Substitutions in an antibody Fv directed against a YcfA family protein

The site on this YcfA family protein posed a mixed chemical problem. Aromatic and aliphatic side chains lay among acidic and basic ones, so a binder had to cover nonpolar surface without stranding charged groups away from water. All structures were computed, and every effect on binding described here is a prediction drawn from those models, not a measurement.

Target sequence: MKKISPTDWKTQVRIFEKAGCTFIRQSGDHLIFHHPSAKRAVVIPRYDEVPVTIILNNMKTIGMTREDYLRQIHE

Starting Fv: VH: QVQLVQSGAEVKKPGSSVKVSCKASGYTLTDHDMHWVRQAPGQGLEWIGVIDAKYNFRAYNQKFKGRATITADKSTSTAYMELSSLRSEDTAVYYCARDRDYDGDGNDDLDVWGQGTLVTVSS VL: QIQLTQSPSSLSASVGDRVTITCSASSSRRYMYWYQQKPGKAPKAWIYKTSNLDSGVPSRFSGSGSGTDYTLTISSLQPEDFATYYCQQSKNSRFTFGGGTKVEIK

Residues were numbered sequentially along each chain, without an antibody numbering scheme. Binder residues are marked VH or VL, and unmarked residues belong to the target. Each trial was built on, and compared with, the best design so far.

Trial 1 put leucine in place of VH Asp33, phenylalanine in place of VH Asp52, methionine in place of VH Tyr55 and tyrosine in place of VH Phe57. It ranked far worse. Both aspartates had formed salt bridges with Arg46, while the aromatic rings had covered neighboring surface, including Leu31. The variant could not be placed reliably on the target. Lost charge pairing and altered packing were both plausible causes.

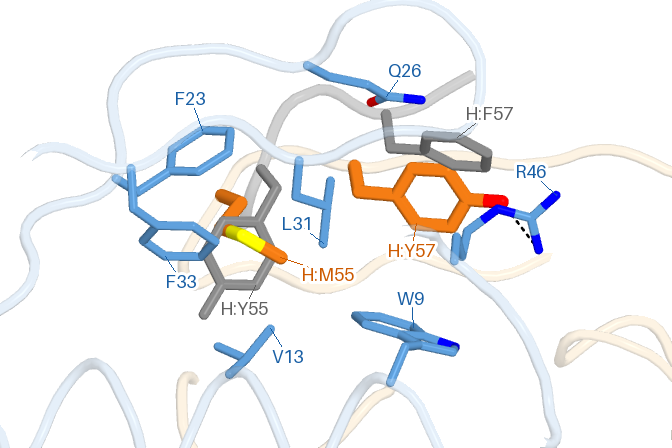
Methionine in place of VH Tyr55 and tyrosine in place of VH Phe57, with old side chains gray, new ones orange, and target residues including Trp9, Phe23 and Arg46 blue. In every panel, a dashed line is a polar contact in that particular model; only those that persist from model to model count as bonds in the text.

With glutamine in place of VH Asp52 and histidine in place of VH Phe57, trial 2 gave a large predicted loss. The aspartate had paired with Arg46, and the phenylalanine had rested against Gln26, Asp29, Leu31 and Arg46. No dependable complex emerged, but glutamine lacks the charge and histidine is smaller and more polar, so either may have suited Arg46 poorly.

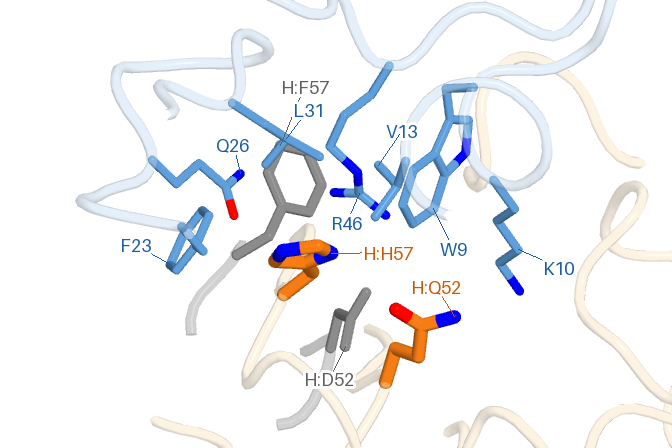
Histidine in place of VH Phe57 and glutamine in place of VH Asp52, near Gln26, Leu31 and Arg46.

In trial 3, asparagine in place of VH Gly104 and tyrosine in place of VL Ser93 were predicted to weaken binding greatly. The glycine had only grazed Asp8 and Lys10, whereas the serine had hydrogen-bonded to Arg46. A bulky ring may not have fitted there, although the new geometry was too uncertain to tell.

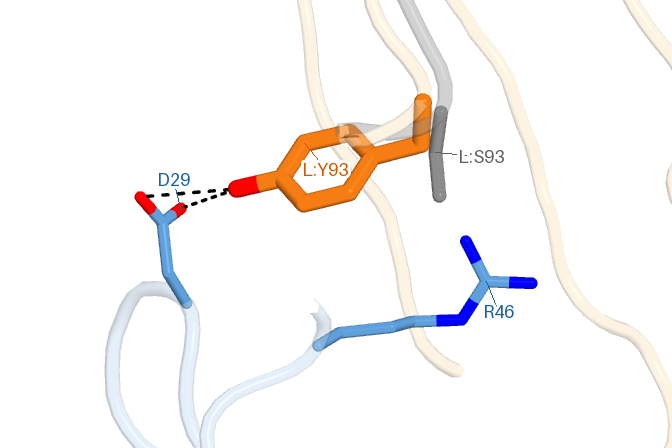
Tyrosine in place of VL Ser93, with Asp29 and Arg46.

Glutamate in place of VH Asp105 left the ranking essentially unchanged in trial 4 and was not kept. A backbone hydrogen bond to Asp8 gave way to glancing contact with Asp8 and Asp48, suggesting that this bond was dispensable.

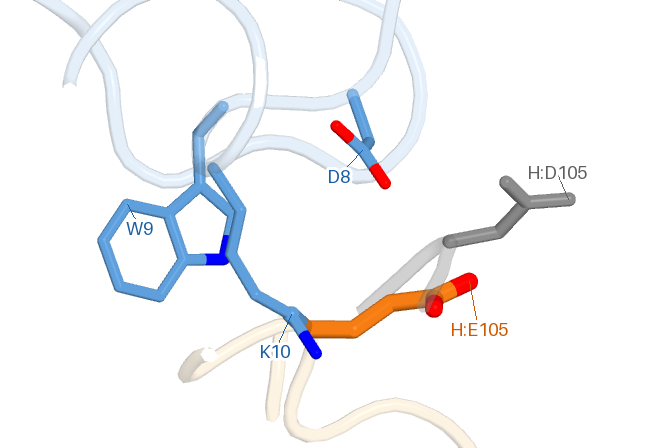
Glutamate in place of VH Asp105 near Asp8, Trp9 and Lys10, with the old binder overlaid on the new pose.

Trial 5, with arginine in place of VH Lys54, ranked about the same and was set aside. The positive charge was conserved, and neither side chain touched the target consistently.

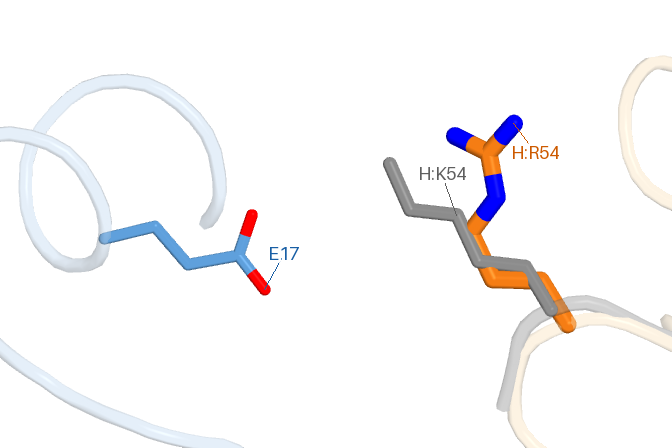
Arginine in place of VH Lys54, with Glu17.

Trial 6 combined glutamine in place of VH Arg58 with isoleucine in place of VL Lys91, at a large predicted loss. The arginine backbone had hydrogen-bonded to Gln26, and the lysine had brushed Asp48. Both substitutions removed positive charge, but without a trustworthy model of the complex the cause remained open.

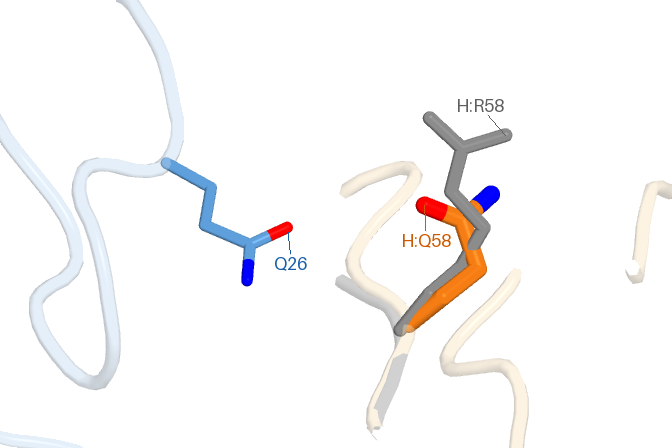
Glutamine in place of VH Arg58 beside Gln26, with the variant overlaid on the earlier pose.

Tyrosine in place of VH Gly104 and tryptophan in place of VL Arg94 ranked far worse in trial 7. The arginine had formed a salt bridge with Asp29, which tryptophan could not reproduce. Bulk at the glycine might also have distorted CDR-H3, the third VH loop, though the binding mode was unresolved.

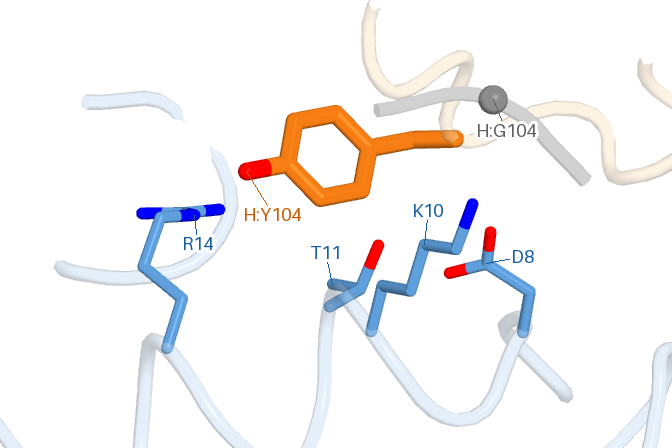
Tyrosine in place of VH Gly104, with Asp8, Lys10, Thr11 and Arg14.

Trial 8 introduced aspartate in place of VH Tyr102, tyrosine in place of VH Asp103, lysine in place of VH Gly106 and proline in place of VL Asn92. Predicted binding weakened sharply. Of these residues, only the asparagine had been firmly engaged, lying against Tyr47 and hydrogen-bonding with Asp48. Proline lacks both a backbone NH and a polar side chain, making it a plausible contributor, but no reliable structure confirmed this.

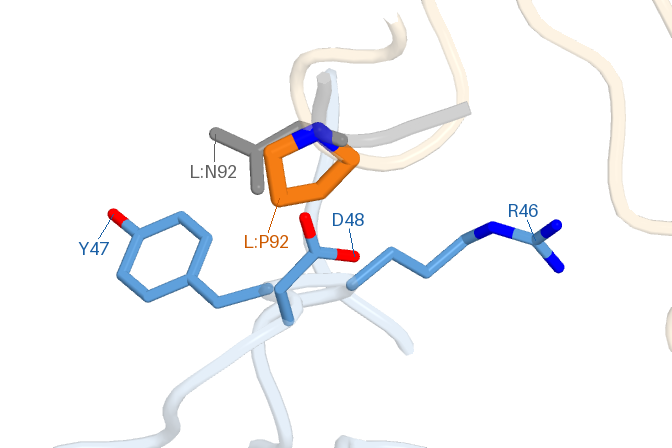
Proline in place of VL Asn92, with Arg46, Tyr47 and Asp48.

Trial 9 carried leucine in place of VH Asp105, serine in place of VH Gly106, glycine in place of VL Ser90 and threonine in place of VL Asn92, and ranked far worse. The original residues had lined the edge of the site around Asp8 and Asp48. Branched threonine may have failed to copy the asparagine's hydrogen bonding, but the new contacts could not be established.

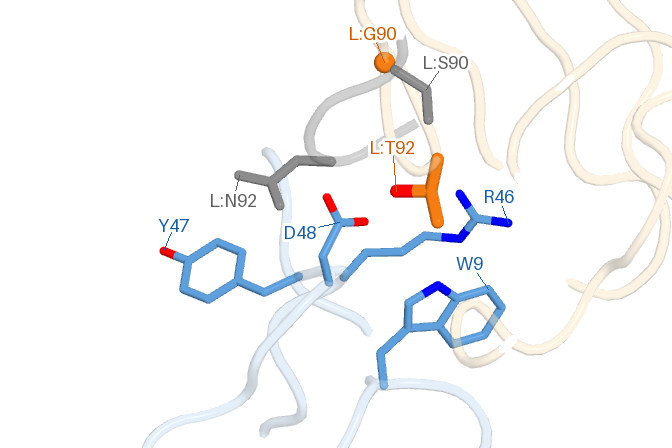
Threonine in place of VL Asn92 and glycine in place of VL Ser90 near Tyr47 and Asp48, with the variant overlaid on the earlier pose.

In trial 10, tyrosine in place of VH Gly104 and arginine in place of VL Asn92 produced a large predicted loss. The compact amide that had met Tyr47 and Asp48 became a long cation, and the Fv's placement became uncertain. Every variant that replaced VH Gly104 fared badly, but each also altered a VL contact, so the glycine's own importance was unproven.

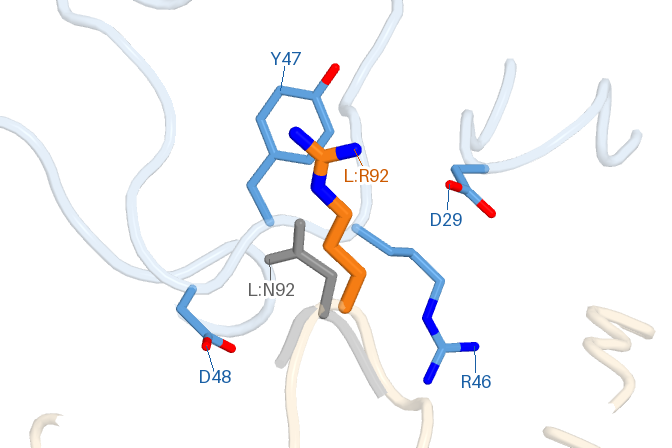
Arginine in place of VL Asn92, with Asp29, Arg46, Tyr47 and Asp48.

Trial 11 put tyrosine in place of VH Phe57, glycine in place of both VH Asp103 and VH Asp108, and tyrosine in place of VL Lys91. It ranked far worse. Only the phenylalanine had made substantial contact. An added hydroxyl there, or a more flexible CDR-H3, could have been costly, but the model was too doubtful to distinguish them.

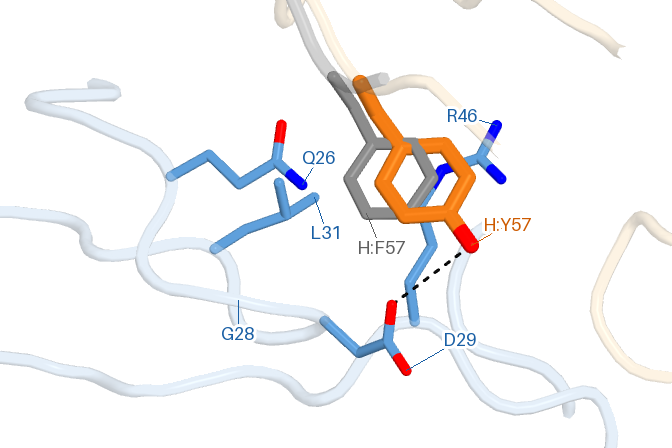
Tyrosine in place of VH Phe57, with Gln26, Asp29, Leu31 and Arg46.

Glycine in place of VH Tyr55 and glutamine in place of VL Arg94 were predicted to weaken binding severely in trial 12. The tyrosine had nestled among Trp9, Val13, Phe23, Leu31 and Phe33 while hydrogen-bonding to Glu17. No credible pose resulted, perhaps because glycine left this hydrophobic patch bare and glutamine gave up the salt bridge to Asp29.

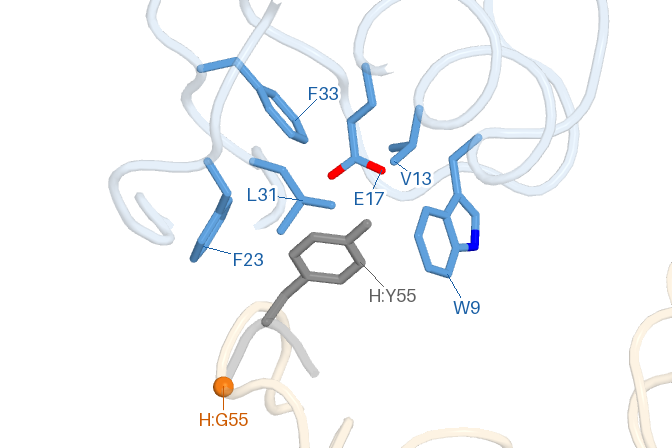
Glycine in place of VH Tyr55 near Trp9, Glu17, Phe23 and Phe33, with the variant overlaid on the earlier pose.

Trial 13 paired isoleucine in place of VH Phe57 with serine in place of VL Asn92, and the predicted loss was large. A branched side chain replaced the flat ring against Arg46, and a shorter one replaced the amide at Tyr47 and Asp48. Either could have loosened the fit, although the variant's contacts were indeterminate. The starting Fv remained the best design so far.

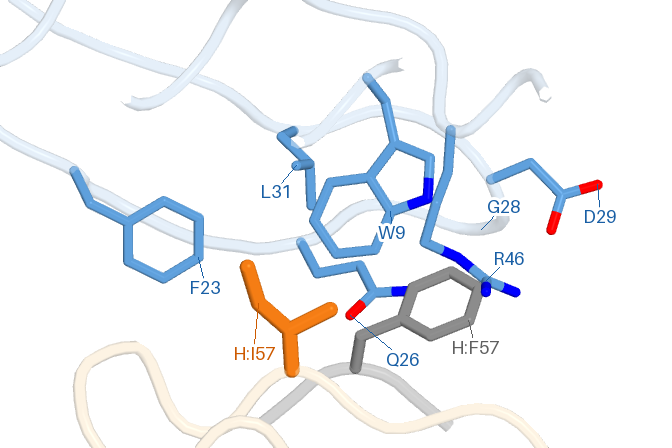
Isoleucine in place of VH Phe57, with Gln26, Asp29, Leu31 and Arg46.

With glutamine in place of VH Gly106 and lysine in place of VH Asp108, trial 14 ranked better, and both substitutions were carried forward. The glycine had skimmed Trp9 and Asp48, and the glutamine skimmed Asp8 and Asp48, while VH position 108 made no persistent contact in either design. These contacts did not explain the gain. A less negative loop may have sat more comfortably near the target's aspartates.

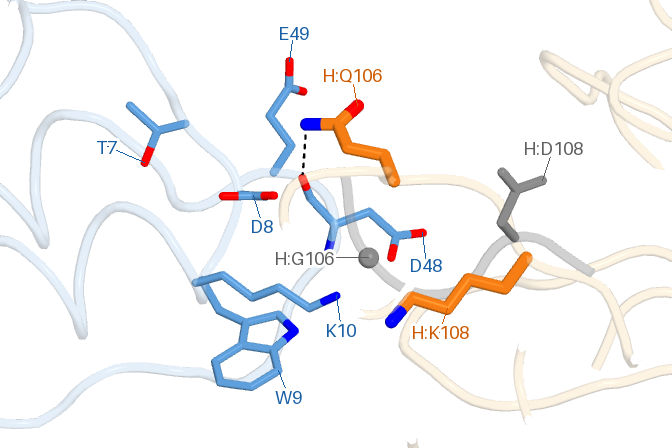
Glutamine in place of VH Gly106 and lysine in place of VH Asp108, with Asp8, Trp9, Lys10 and Asp48.

Glycine in place of VH Arg58 brought a large predicted loss in trial 15. The backbone hydrogen bond to Gln26 faded to a light touch, VH Asp52 lost its packing and salt bridge with Arg46, and VH Phe57 lost its packing against Asp29. New contacts, a salt bridge from VH Asp33 to Lys10 and packing of VH Phe57 against Trp9, did not compensate. Flexible glycine probably let CDR-H2 shift, illustrating how a residue that binds through its backbone can still depend on its side chain.

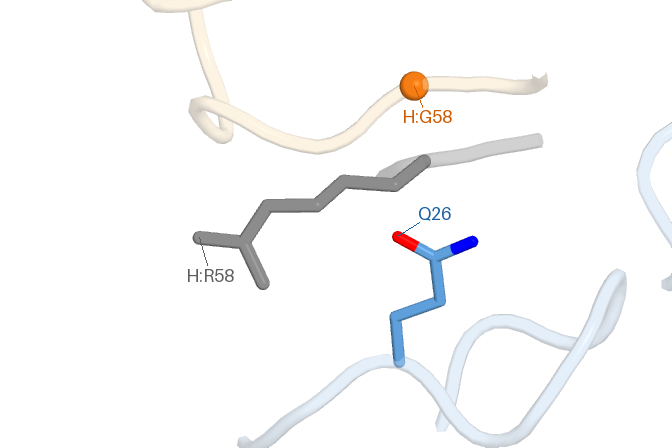
Glycine in place of VH Arg58, with Gln26.

In trial 16, isoleucine in place of VH Asp99 was predicted to strengthen binding and was retained. Neither residue contacted the target steadily. Nearby, VH Tyr102 gained a hydrogen bond to Asp8, while the backbones of VH Asp101 and VH Tyr102 lost theirs to Lys10. The benefit therefore seemed indirect, perhaps arising from a reshaped or less acidic CDR-H3.

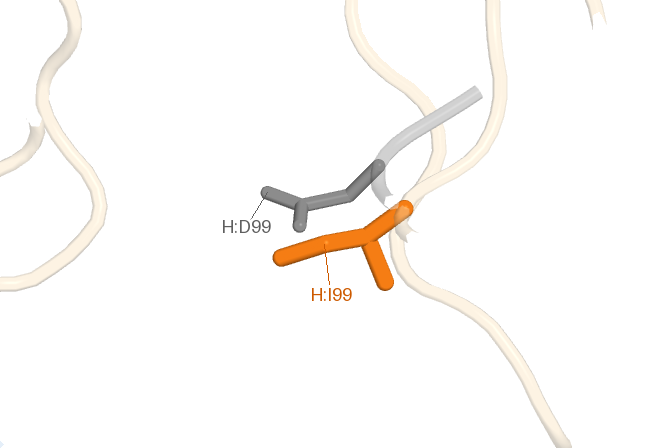
Isoleucine in place of VH Asp99, with no target residue near enough to be drawn.

Trial 17 introduced arginine in place of VH Lys54, glycine in place of both VH Asp103 and VH Asn107, and glutamate in place of VH Asp105. It ranked better, and all four were kept. None of the replaced residues had held a stable contact in the preceding design. The arginine now brushed Phe23, the glutamate brushed Asp8 and Lys10, and the glycines stayed unengaged. VH Tyr102 lost its bond to Asp8, but VH Gln106 now bonded to Asp8 through its backbone and both packed against and hydrogen-bonded to Trp9. The arginine and glutamate had each been neutral in the starting Fv, so the glycines may have let the loop settle, although no trial isolated them.

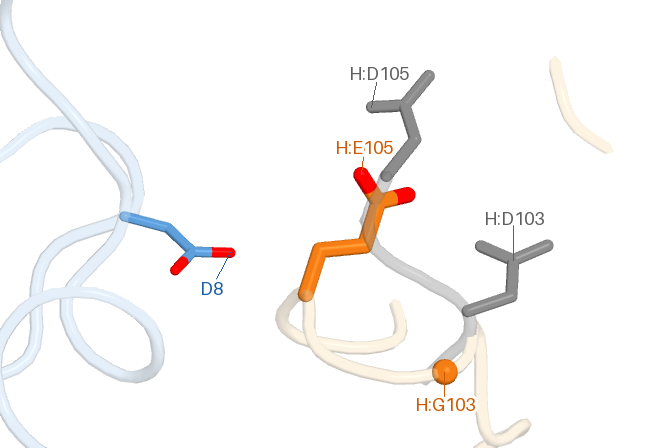
Glutamate in place of VH Asp105 and glycine in place of VH Asp103 near Asp8, with the old binder overlaid on the new pose.

Lysine in place of VL Arg30 made no appreciable difference to the ranking in trial 18 and was not adopted. The charge was preserved, and neither residue engaged the target consistently.

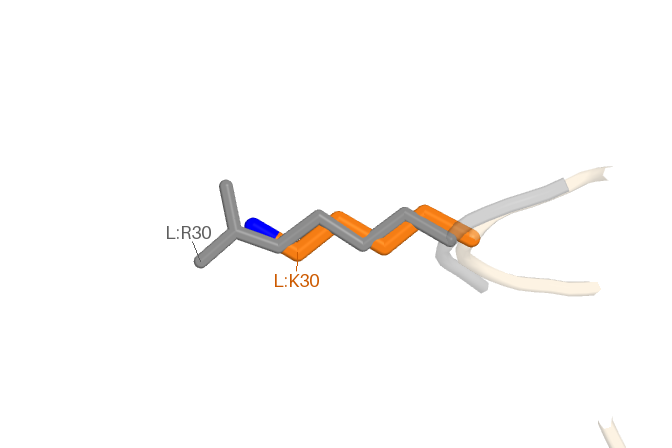
Lysine in place of VL Arg30, with no target residue near enough to be drawn.

The best design overall came from trial 17 and included the substitutions of trials 14 and 16. It ranked far better than the starting Fv, and its interface was predicted with confidence.

Final Fv: VH: QVQLVQSGAEVKKPGSSVKVSCKASGYTLTDHDMHWVRQAPGQGLEWIGVIDARYNFRAYNQKFKGRATITADKSTSTAYMELSSLRSEDTAVYYCARIRDYGGEQGKDLDVWGQGTLVTVSS VL: QIQLTQSPSSLSASVGDRVTITCSASSSRRYMYWYQQKPGKAPKAWIYKTSNLDSGVPSRFSGSGSGTDYTLTISSLQPEDFATYYCQQSKNSRFTFGGGTKVEIK

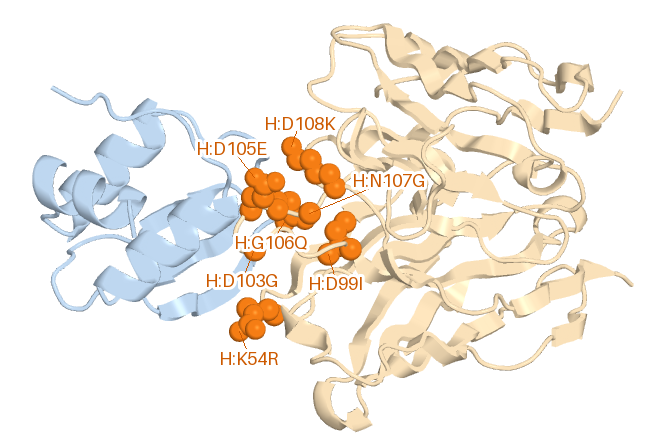
The final complex, with the target pale blue, the binder pale orange and side chains that differ from the start shown as orange spheres.

Overall, the predictions favored a binder that surrounded Arg46 with carboxylates at VH 33 and VH 52, a phenyl ring at VH 57 and a small hydroxyl side chain at VL 93. They also favored tyrosine at VH 55 to cover the hydrophobic patch and reach Glu17, asparagine at VL 92 against Tyr47 and Asp48, and arginine at VL 94 opposite Asp29. Every variant that altered these positions ranked far worse, although always with several substitutions at once. Such changes appeared best avoided, as did glycine at VH 58, which was harmful on its own. The room for predicted gain lay mainly in CDR-H3, where the models preferred a less acidic loop with isoleucine at VH 99 and a glutamine at VH 106 positioned to meet Asp8 and Trp9.